# Mutations in a minibinder against a DUF2141 protein

The target is a bacterial DUF2141 domain-containing protein.

Target sequence: MKQILIVLSALLLLSSFSNTKEEYSLTIKVENLRNSKGVLQVALYNKDGSIPDEQYKNYYKLQTTNIESGNAEVTFKNLPKGRYAINILHDENKNGKIDKGLILPKEGIGFSNYQSIGLTNRPNYKKASFDLFQDKKIKVKVIYM

Starting binder: SKEEIKKELKEIKDEANKAVAEFVARRVARAGRPPTISDLYVSWKIQQKIDKLYEKIVEYLDQ

Predicted structure:
């Protein structure tokens, strides 16, 4: 009797594992950075209304990476299926407080799906966002003022 | 009508957003420099507030 309960309990545990949600990788490639000084900061967003996010209070995940020969690449792993948007920041001084709520005078910024930004071309989540339902690689353009 | 009000609200929103961007552009021009990222965020924050107010009013009218 007890062995049957142990086997049934194990089968229930195995069926719970079969409900694991699919997860995907997102790779962000940035080219043509104007120099290789400092770091590239990459912020990942998953909520409507969350960008442009001047104070970096609304991101889902954030990574920094070194810049090699004007290029940088970041991978976010284990992302559930959904919609996401990207902000990038070239923090040339490395004095950078990538802590929330502080934006120093930075010269390079970008958003996914944006080839230009300006006083009248304000980024928003709906336009910046994209679907992630398989592993994906995207390029994001850095824009210097 | 409700649809006429929504149309006028959208026009006011668009005009206000343009005026904010032009105000910041004139300020930058007087300083004799290109806009910085900080200048962009000044303009964008005000525009976001205007858009959010418009959206709230539209949601109210659509109840």

All structures and outcomes below are computational predictions, untested by experiment.

## 1. I37A/Y41R

I37A/Y41R is predicted to bind more weakly than the starting design, which remains the running best. In binder helix 2, I37 lies along target K106, E107, G108 and I109, while Y41 rests against target E54 and I109. A37 reaches only target M145, and R41 finds no lasting partner. Neighboring contacts with target I117 and L119 also disappear, suggesting that the two original side chains help seat the helix.

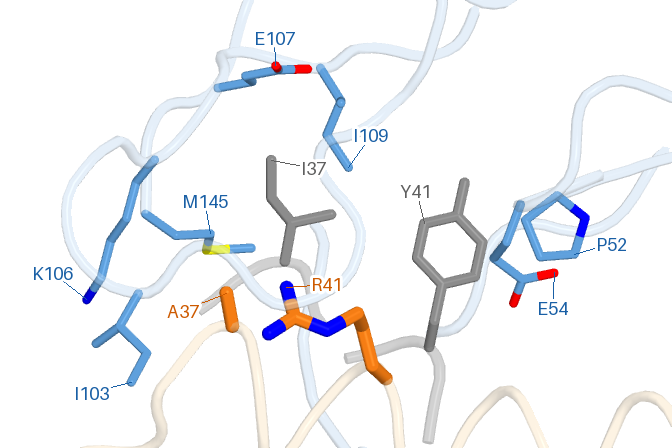
I37A/Y41R near target E54, I109 and M145, with old side chains gray, new ones orange and target residues blue. Here and below, any dashes link polar atoms that lie close in one sampled model; the discussion ignores those that don't recur across predictions.

## 2. K10E

K10E is computed to be neutral and is not kept. Neither lysine nor glutamate engages the target from this helix 1 position, which probably explains why the charge reversal is tolerated.

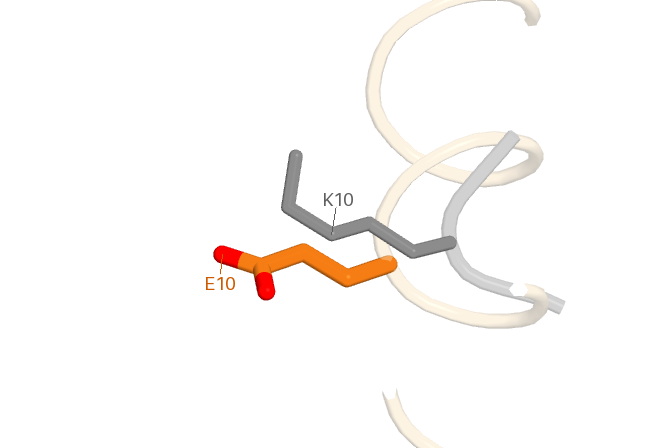
K10E, with no target residue close enough to draw.

## 3. I37K/Y41A

I37K/Y41A is expected to be a much weaker binder and is discarded. The mutant cannot be placed reliably on the target, so its contacts are unknown. Both original residues touch target I109, and adding a charge at one position while removing the ring at the other plausibly disrupts this hydrophobic patch.

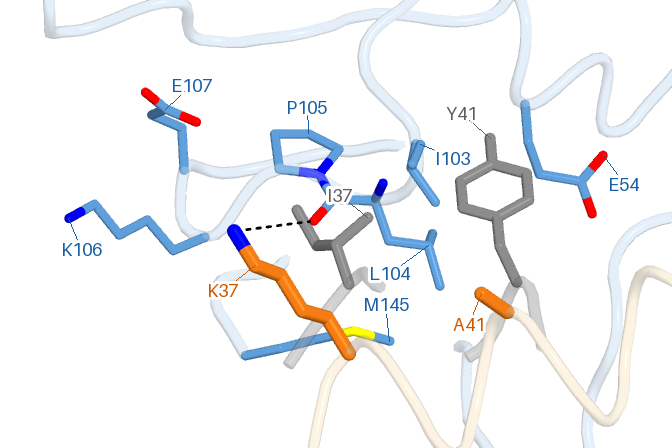
I37K/Y41A near target E54, K106, E107 and M145.

## 4. L40T/D51Q

L40T/D51Q is far inferior to the running best by the score. In helix 2, L40 nestles among target I117, G118, L119 and M145, and D51 forms a salt bridge with target R122. The mutant has no dependable bound arrangement. Threonine offers less nonpolar surface and glutamine lacks the charge, so either loss could be responsible.

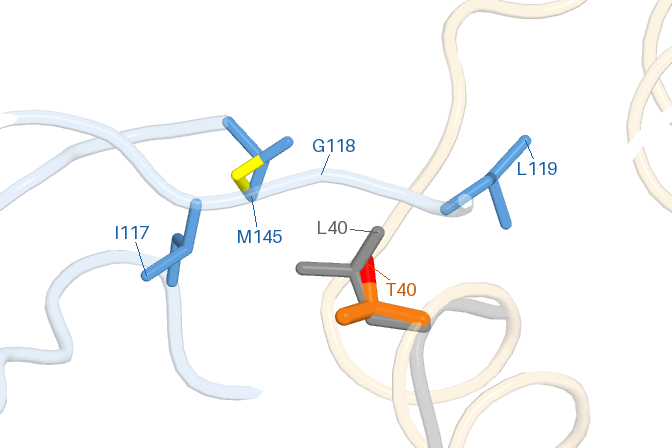
L40T, overlaid on the earlier design's pose, beside target I117, G118, L119 and M145.

## 5. P35L/V42E

P35L/V42E is predicted to bind more tightly and becomes the running best. In the binder loop, P35 only grazes target M145, whereas L35 lies against both L119 and M145. Position 42 in helix 2 has no stable contact before or after, and binder S43 loses its hydrogen bond to the target L119 backbone. The added hydrophobic packing is the likelier source of the gain, although neither mutation is tested alone.

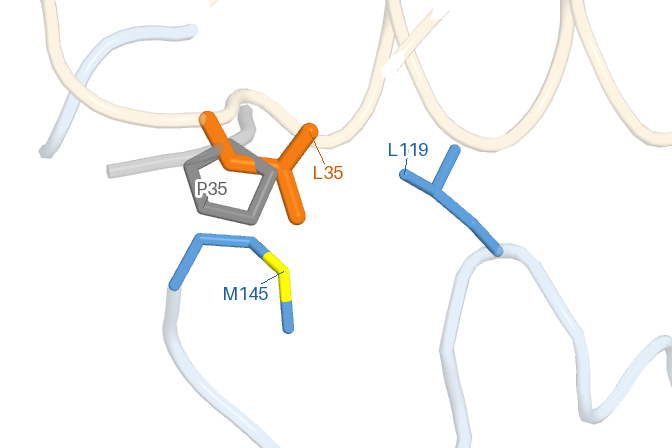
P35L beside target L119 and M145.

## 6. I57A

I57A leaves predicted binding about the same and is not carried forward. This helix 2 position makes no persistent target contact with either side chain, so shortening it appears to cost the interface nothing.

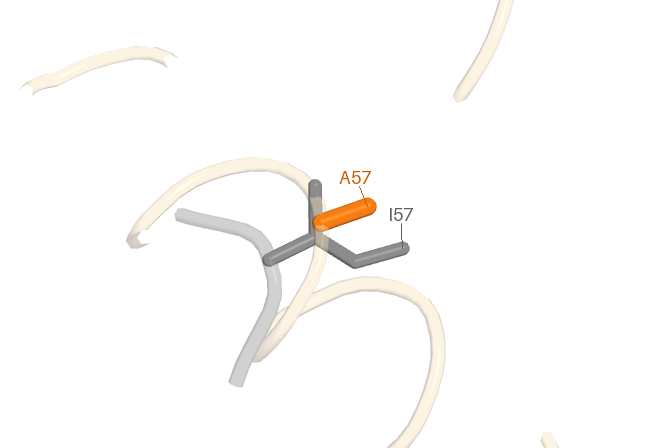
I57A, with no target residue near enough to show.

## 7. S43A/Q48N

S43A/Q48N is computed to be favorable, and both helix 2 mutations are kept. Q48 hydrogen bonds to the backbone of target I51 and leans on target R122, while the shorter N48 hydrogen bonds to R122 directly. Binder Q47 gains a bond from its own backbone to that arginine and loses one to the target L119 backbone. Residue 43 only brushes L119 in either form. The rearranged polar contacts may explain the gain, but alanine's preference for helices could also contribute.

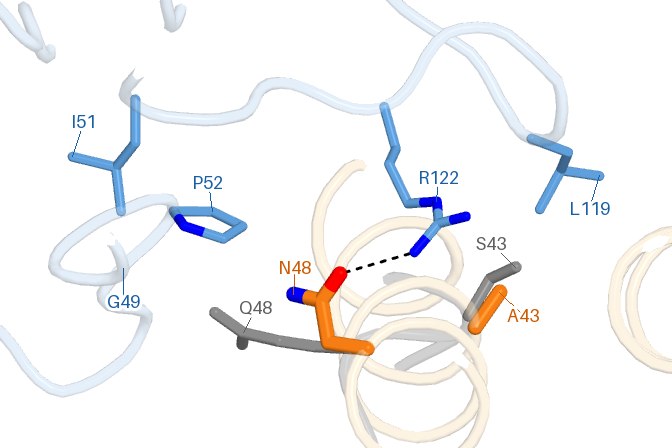
S43A/Q48N with target I51, P52, L119 and R122.

## 8. Y41I/D51E

Y41I/D51E is expected to be a weaker binder and is dropped. Binder Y41 spans target P52, E54 and I109, of which I41 retains only E54. E51 keeps the negative charge but loses the salt bridge to target R122, suggesting that side-chain length matters here. Binder Q47 also releases R122 and regains its bond to the target L119 backbone.

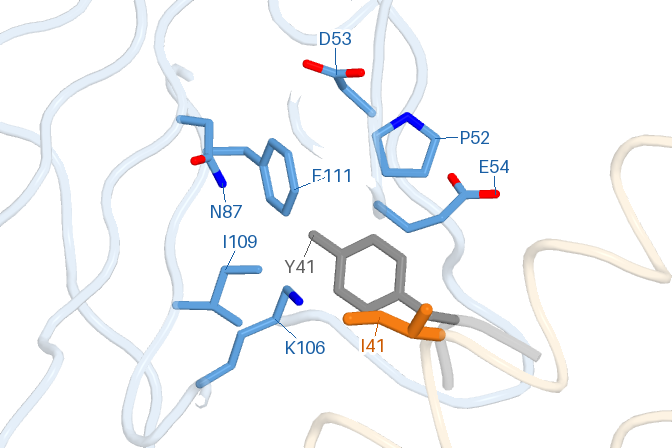
Y41I among target P52, E54, I109 and F111.

## 9. A21G/L40A

A21G/L40A is computed to be strongly unfavorable, so the running best stands. In helix 1, G21 scarcely reaches target L119, against which A21 sits. A40 keeps target M145 but gives up I117, G118 and L119. New contacts from binder T36 to target P105 and from Y41 to the target P52 backbone do not compensate. Lost packing around L119 is a likely cause, and glycine may also loosen the helix.

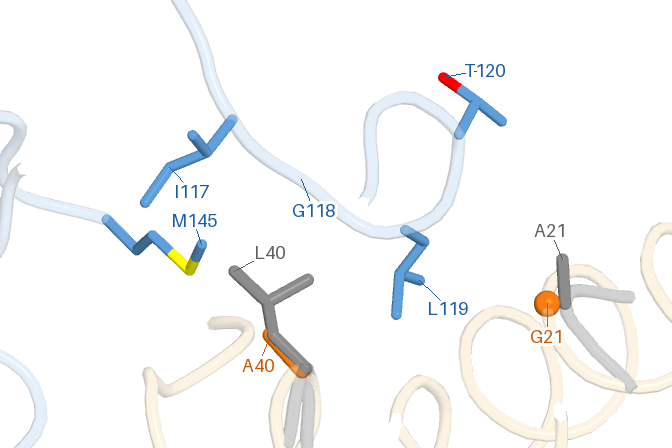
A21G/L40A with target I117, G118, L119, T120 and M145.

## 10. W44A

W44A is predicted to bind more weakly and is not kept. From helix 2, the tryptophan covers target P52, I117, G118, R122 and P123 and hydrogen bonds to the G118 backbone. Alanine retains only P52 and R122. Binder Y41 picks up target F111 and P123, and S38 bonds to target E54, but these apparently cannot replace the indole's broad surface and hydrogen bond.

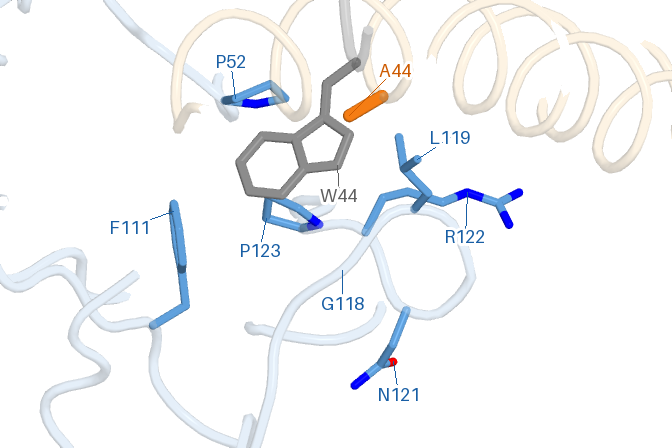
W44A among target P52, F111, G118, R122 and P123.

## 11. S38E

S38E is level with the running best by the score and is not adopted. Serine has no regular partner at this helix 2 position, while glutamate reaches target K100. Despite the opposite charges, no salt bridge is predicted, and the contact seems to add little.

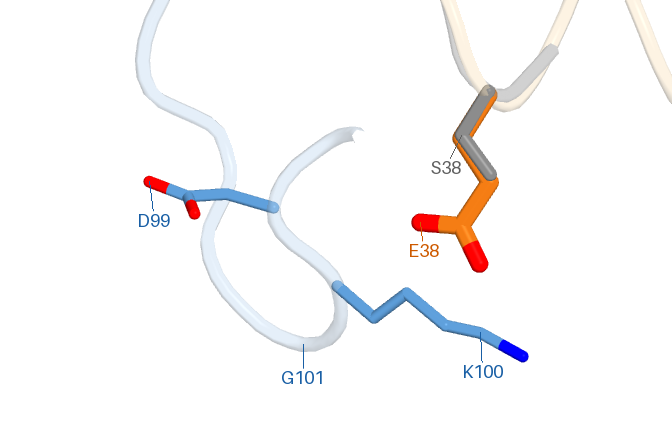
S38E near target D99, K100 and G101.

## 12. K18M

K18M is expected to be a stronger binder and becomes the running best. Lysine makes no sustained target contact from helix 1, whereas methionine settles against target T120. Binder Q47 also recovers its hydrogen bond to the target L119 backbone. The gain belongs to this single mutation, perhaps because a flexible, uncharged side chain suits the edge of the target loop.

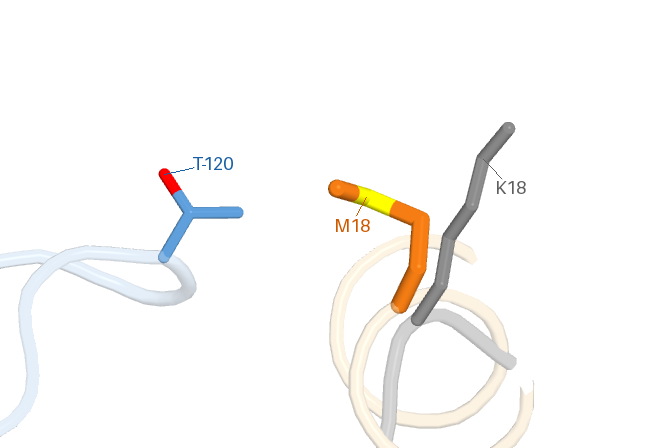
K18M beside target T120.

## 13. L35W/T36Y

L35W/T36Y is predicted to bind much more weakly and is discarded. In the binder loop, W35 meets target L119 and M145 just as leucine does, and Y36 exchanges a marginal contact with M145 for packing against target L102. These contacts do not explain the loss, though two bulky rings might strain the loop.

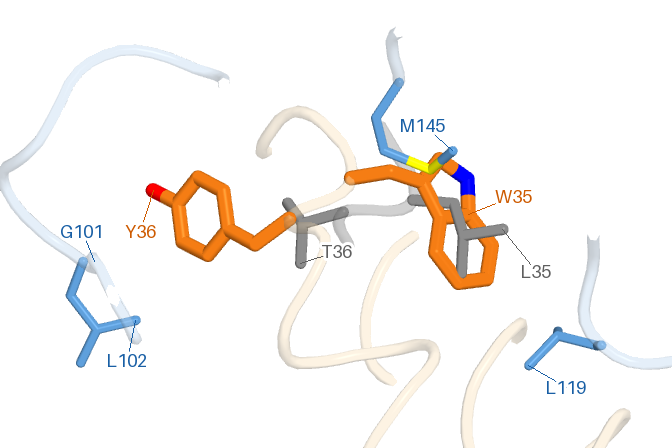
L35W/T36Y with target L102, L119 and M145.

## 14. R33N/Y41I

R33N/Y41I is far inferior by the score and is not kept. Binder loop residue 33 stays unengaged in both forms. I41 again loses target P52 and I109, now touching E54 and I98, while binder K45 gains contact with E54. Two poor results with Y41I suggest that the aromatic ring matters, although an effect of R33N cannot be excluded.

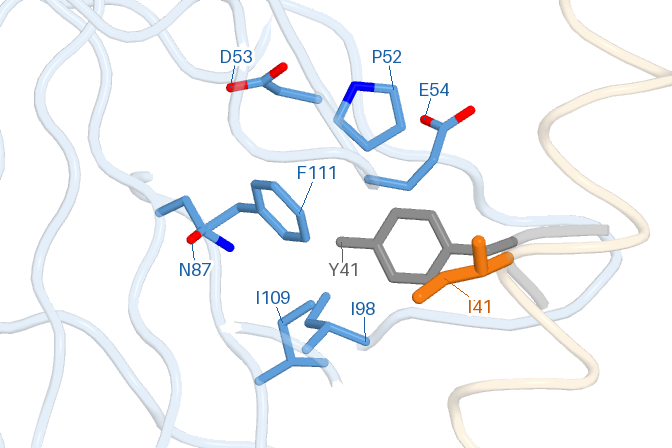
Y41I near target P52, E54, I98 and I109.

## 15. M18H/N48Q

M18H/N48Q is computed to be roughly neutral, leaving the running best unchanged. H18 loses target T120, and Q48 touches target R122 without the hydrogen bond of N48. Binder Q47 also loses its R122 contacts, while W44 gains target F111. That gain may offset the losses, but neither M18 nor N48 appears indispensable.

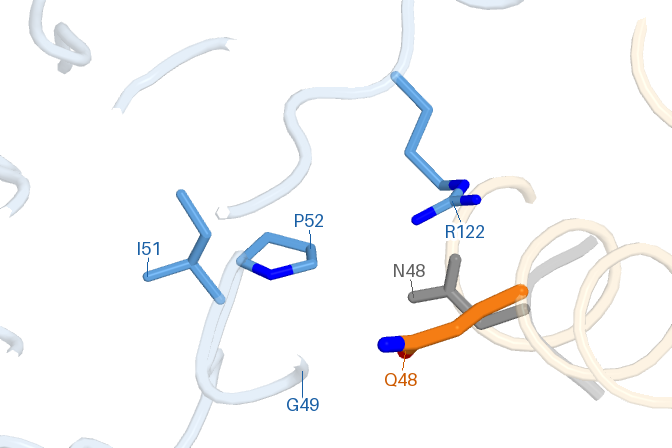
N48Q with target G49, I51, P52 and R122.

## 16. M18I/A25L

M18I/A25L is expected to be a weaker binder and is dropped. In helix 1, I18 loses target T120, while L25 turns a glancing contact with target L119 into fuller packing. The preceding mutant loses T120 without penalty, so the contacts alone do not explain this outcome. Crowding by leucine or a poor helical fit for the branched isoleucine is possible.

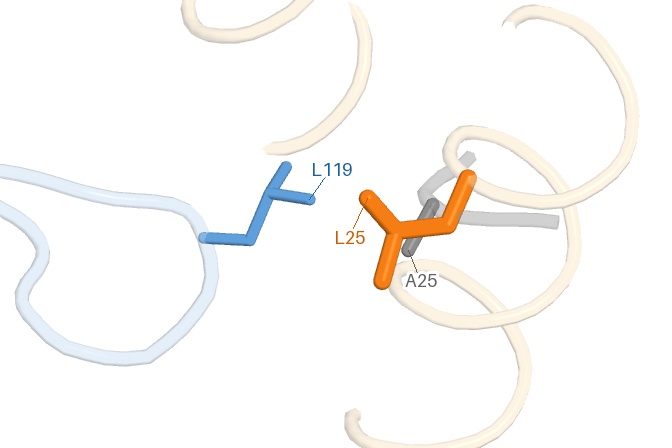
A25L beside target L119.

## 17. A43Y/D51Y

A43Y/D51Y is computed to be highly unfavorable and is not adopted. Y43 makes fuller contact with target L119 than alanine does, but Y51 forfeits the salt bridge to target R122 and finds no other partner. Binder Q47 loses both hydrogen bonds and M18 leaves target T120, although N48 adds packing against R122. The missing charge, the added bulk or both probably disturb the polar network.

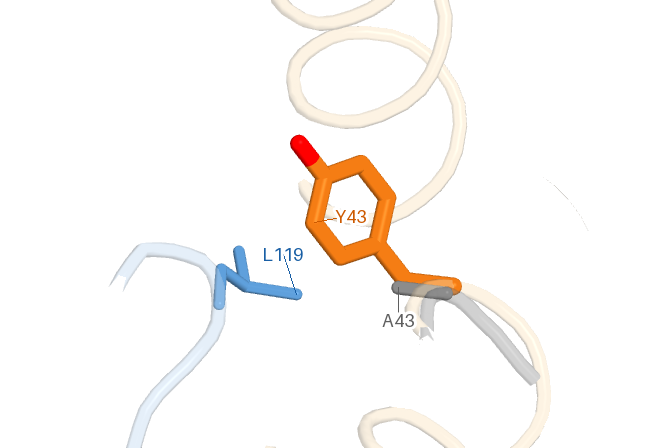
A43Y beside target L119.

## Final design and what the predictions favor

The best design overall carries K18M/P35L/V42E/S43A/Q48N. It is predicted to bind far more tightly than the starting design, with a confidently modelled interface.

Final binder: SKEEIKKELKEIKDEANMAVAEFVARRVARAGRPLTISDLYEAWKIQNKIDKLYEKIVEYLDQ

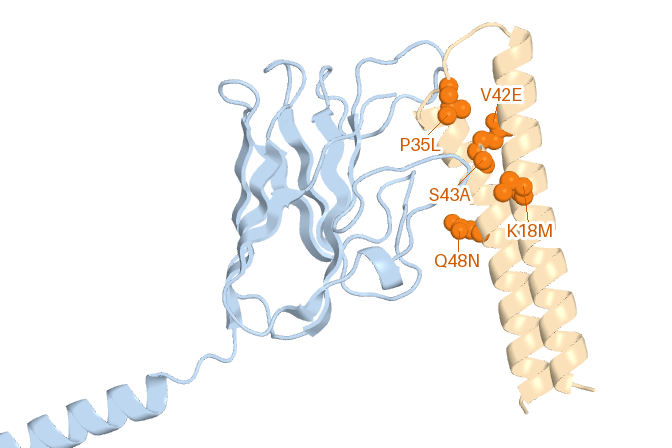
The final complex, with the target pale blue, the binder pale orange and side chains that differ from the start as orange spheres.

The predictions favor a hydrophobic face on binder helix 2: branched, nonpolar I37 against target I109 and M145, leucine at 40 against target I117 through L119, an aromatic Y41 across target P52, E54 and I109, and tryptophan at 44 bonded to the target G118 backbone. Of these, only W44 is tested alone. Further along the helix, they favor polar partners for target R122, namely the amides Q47 and N48 and the short, acidic D51, with glutamine apparently tolerated at 48.

Around target L119 and T120, the preferred design uses medium-sized nonpolar side chains at binder positions 18 and 35 and alanine at 21, 25 and 43. The predictions argue against shrinking or charging the hydrophobic face, giving up the D51 salt bridge, or adding bulk at 25, 35, 36 and 43, although these warnings rest mostly on paired mutations.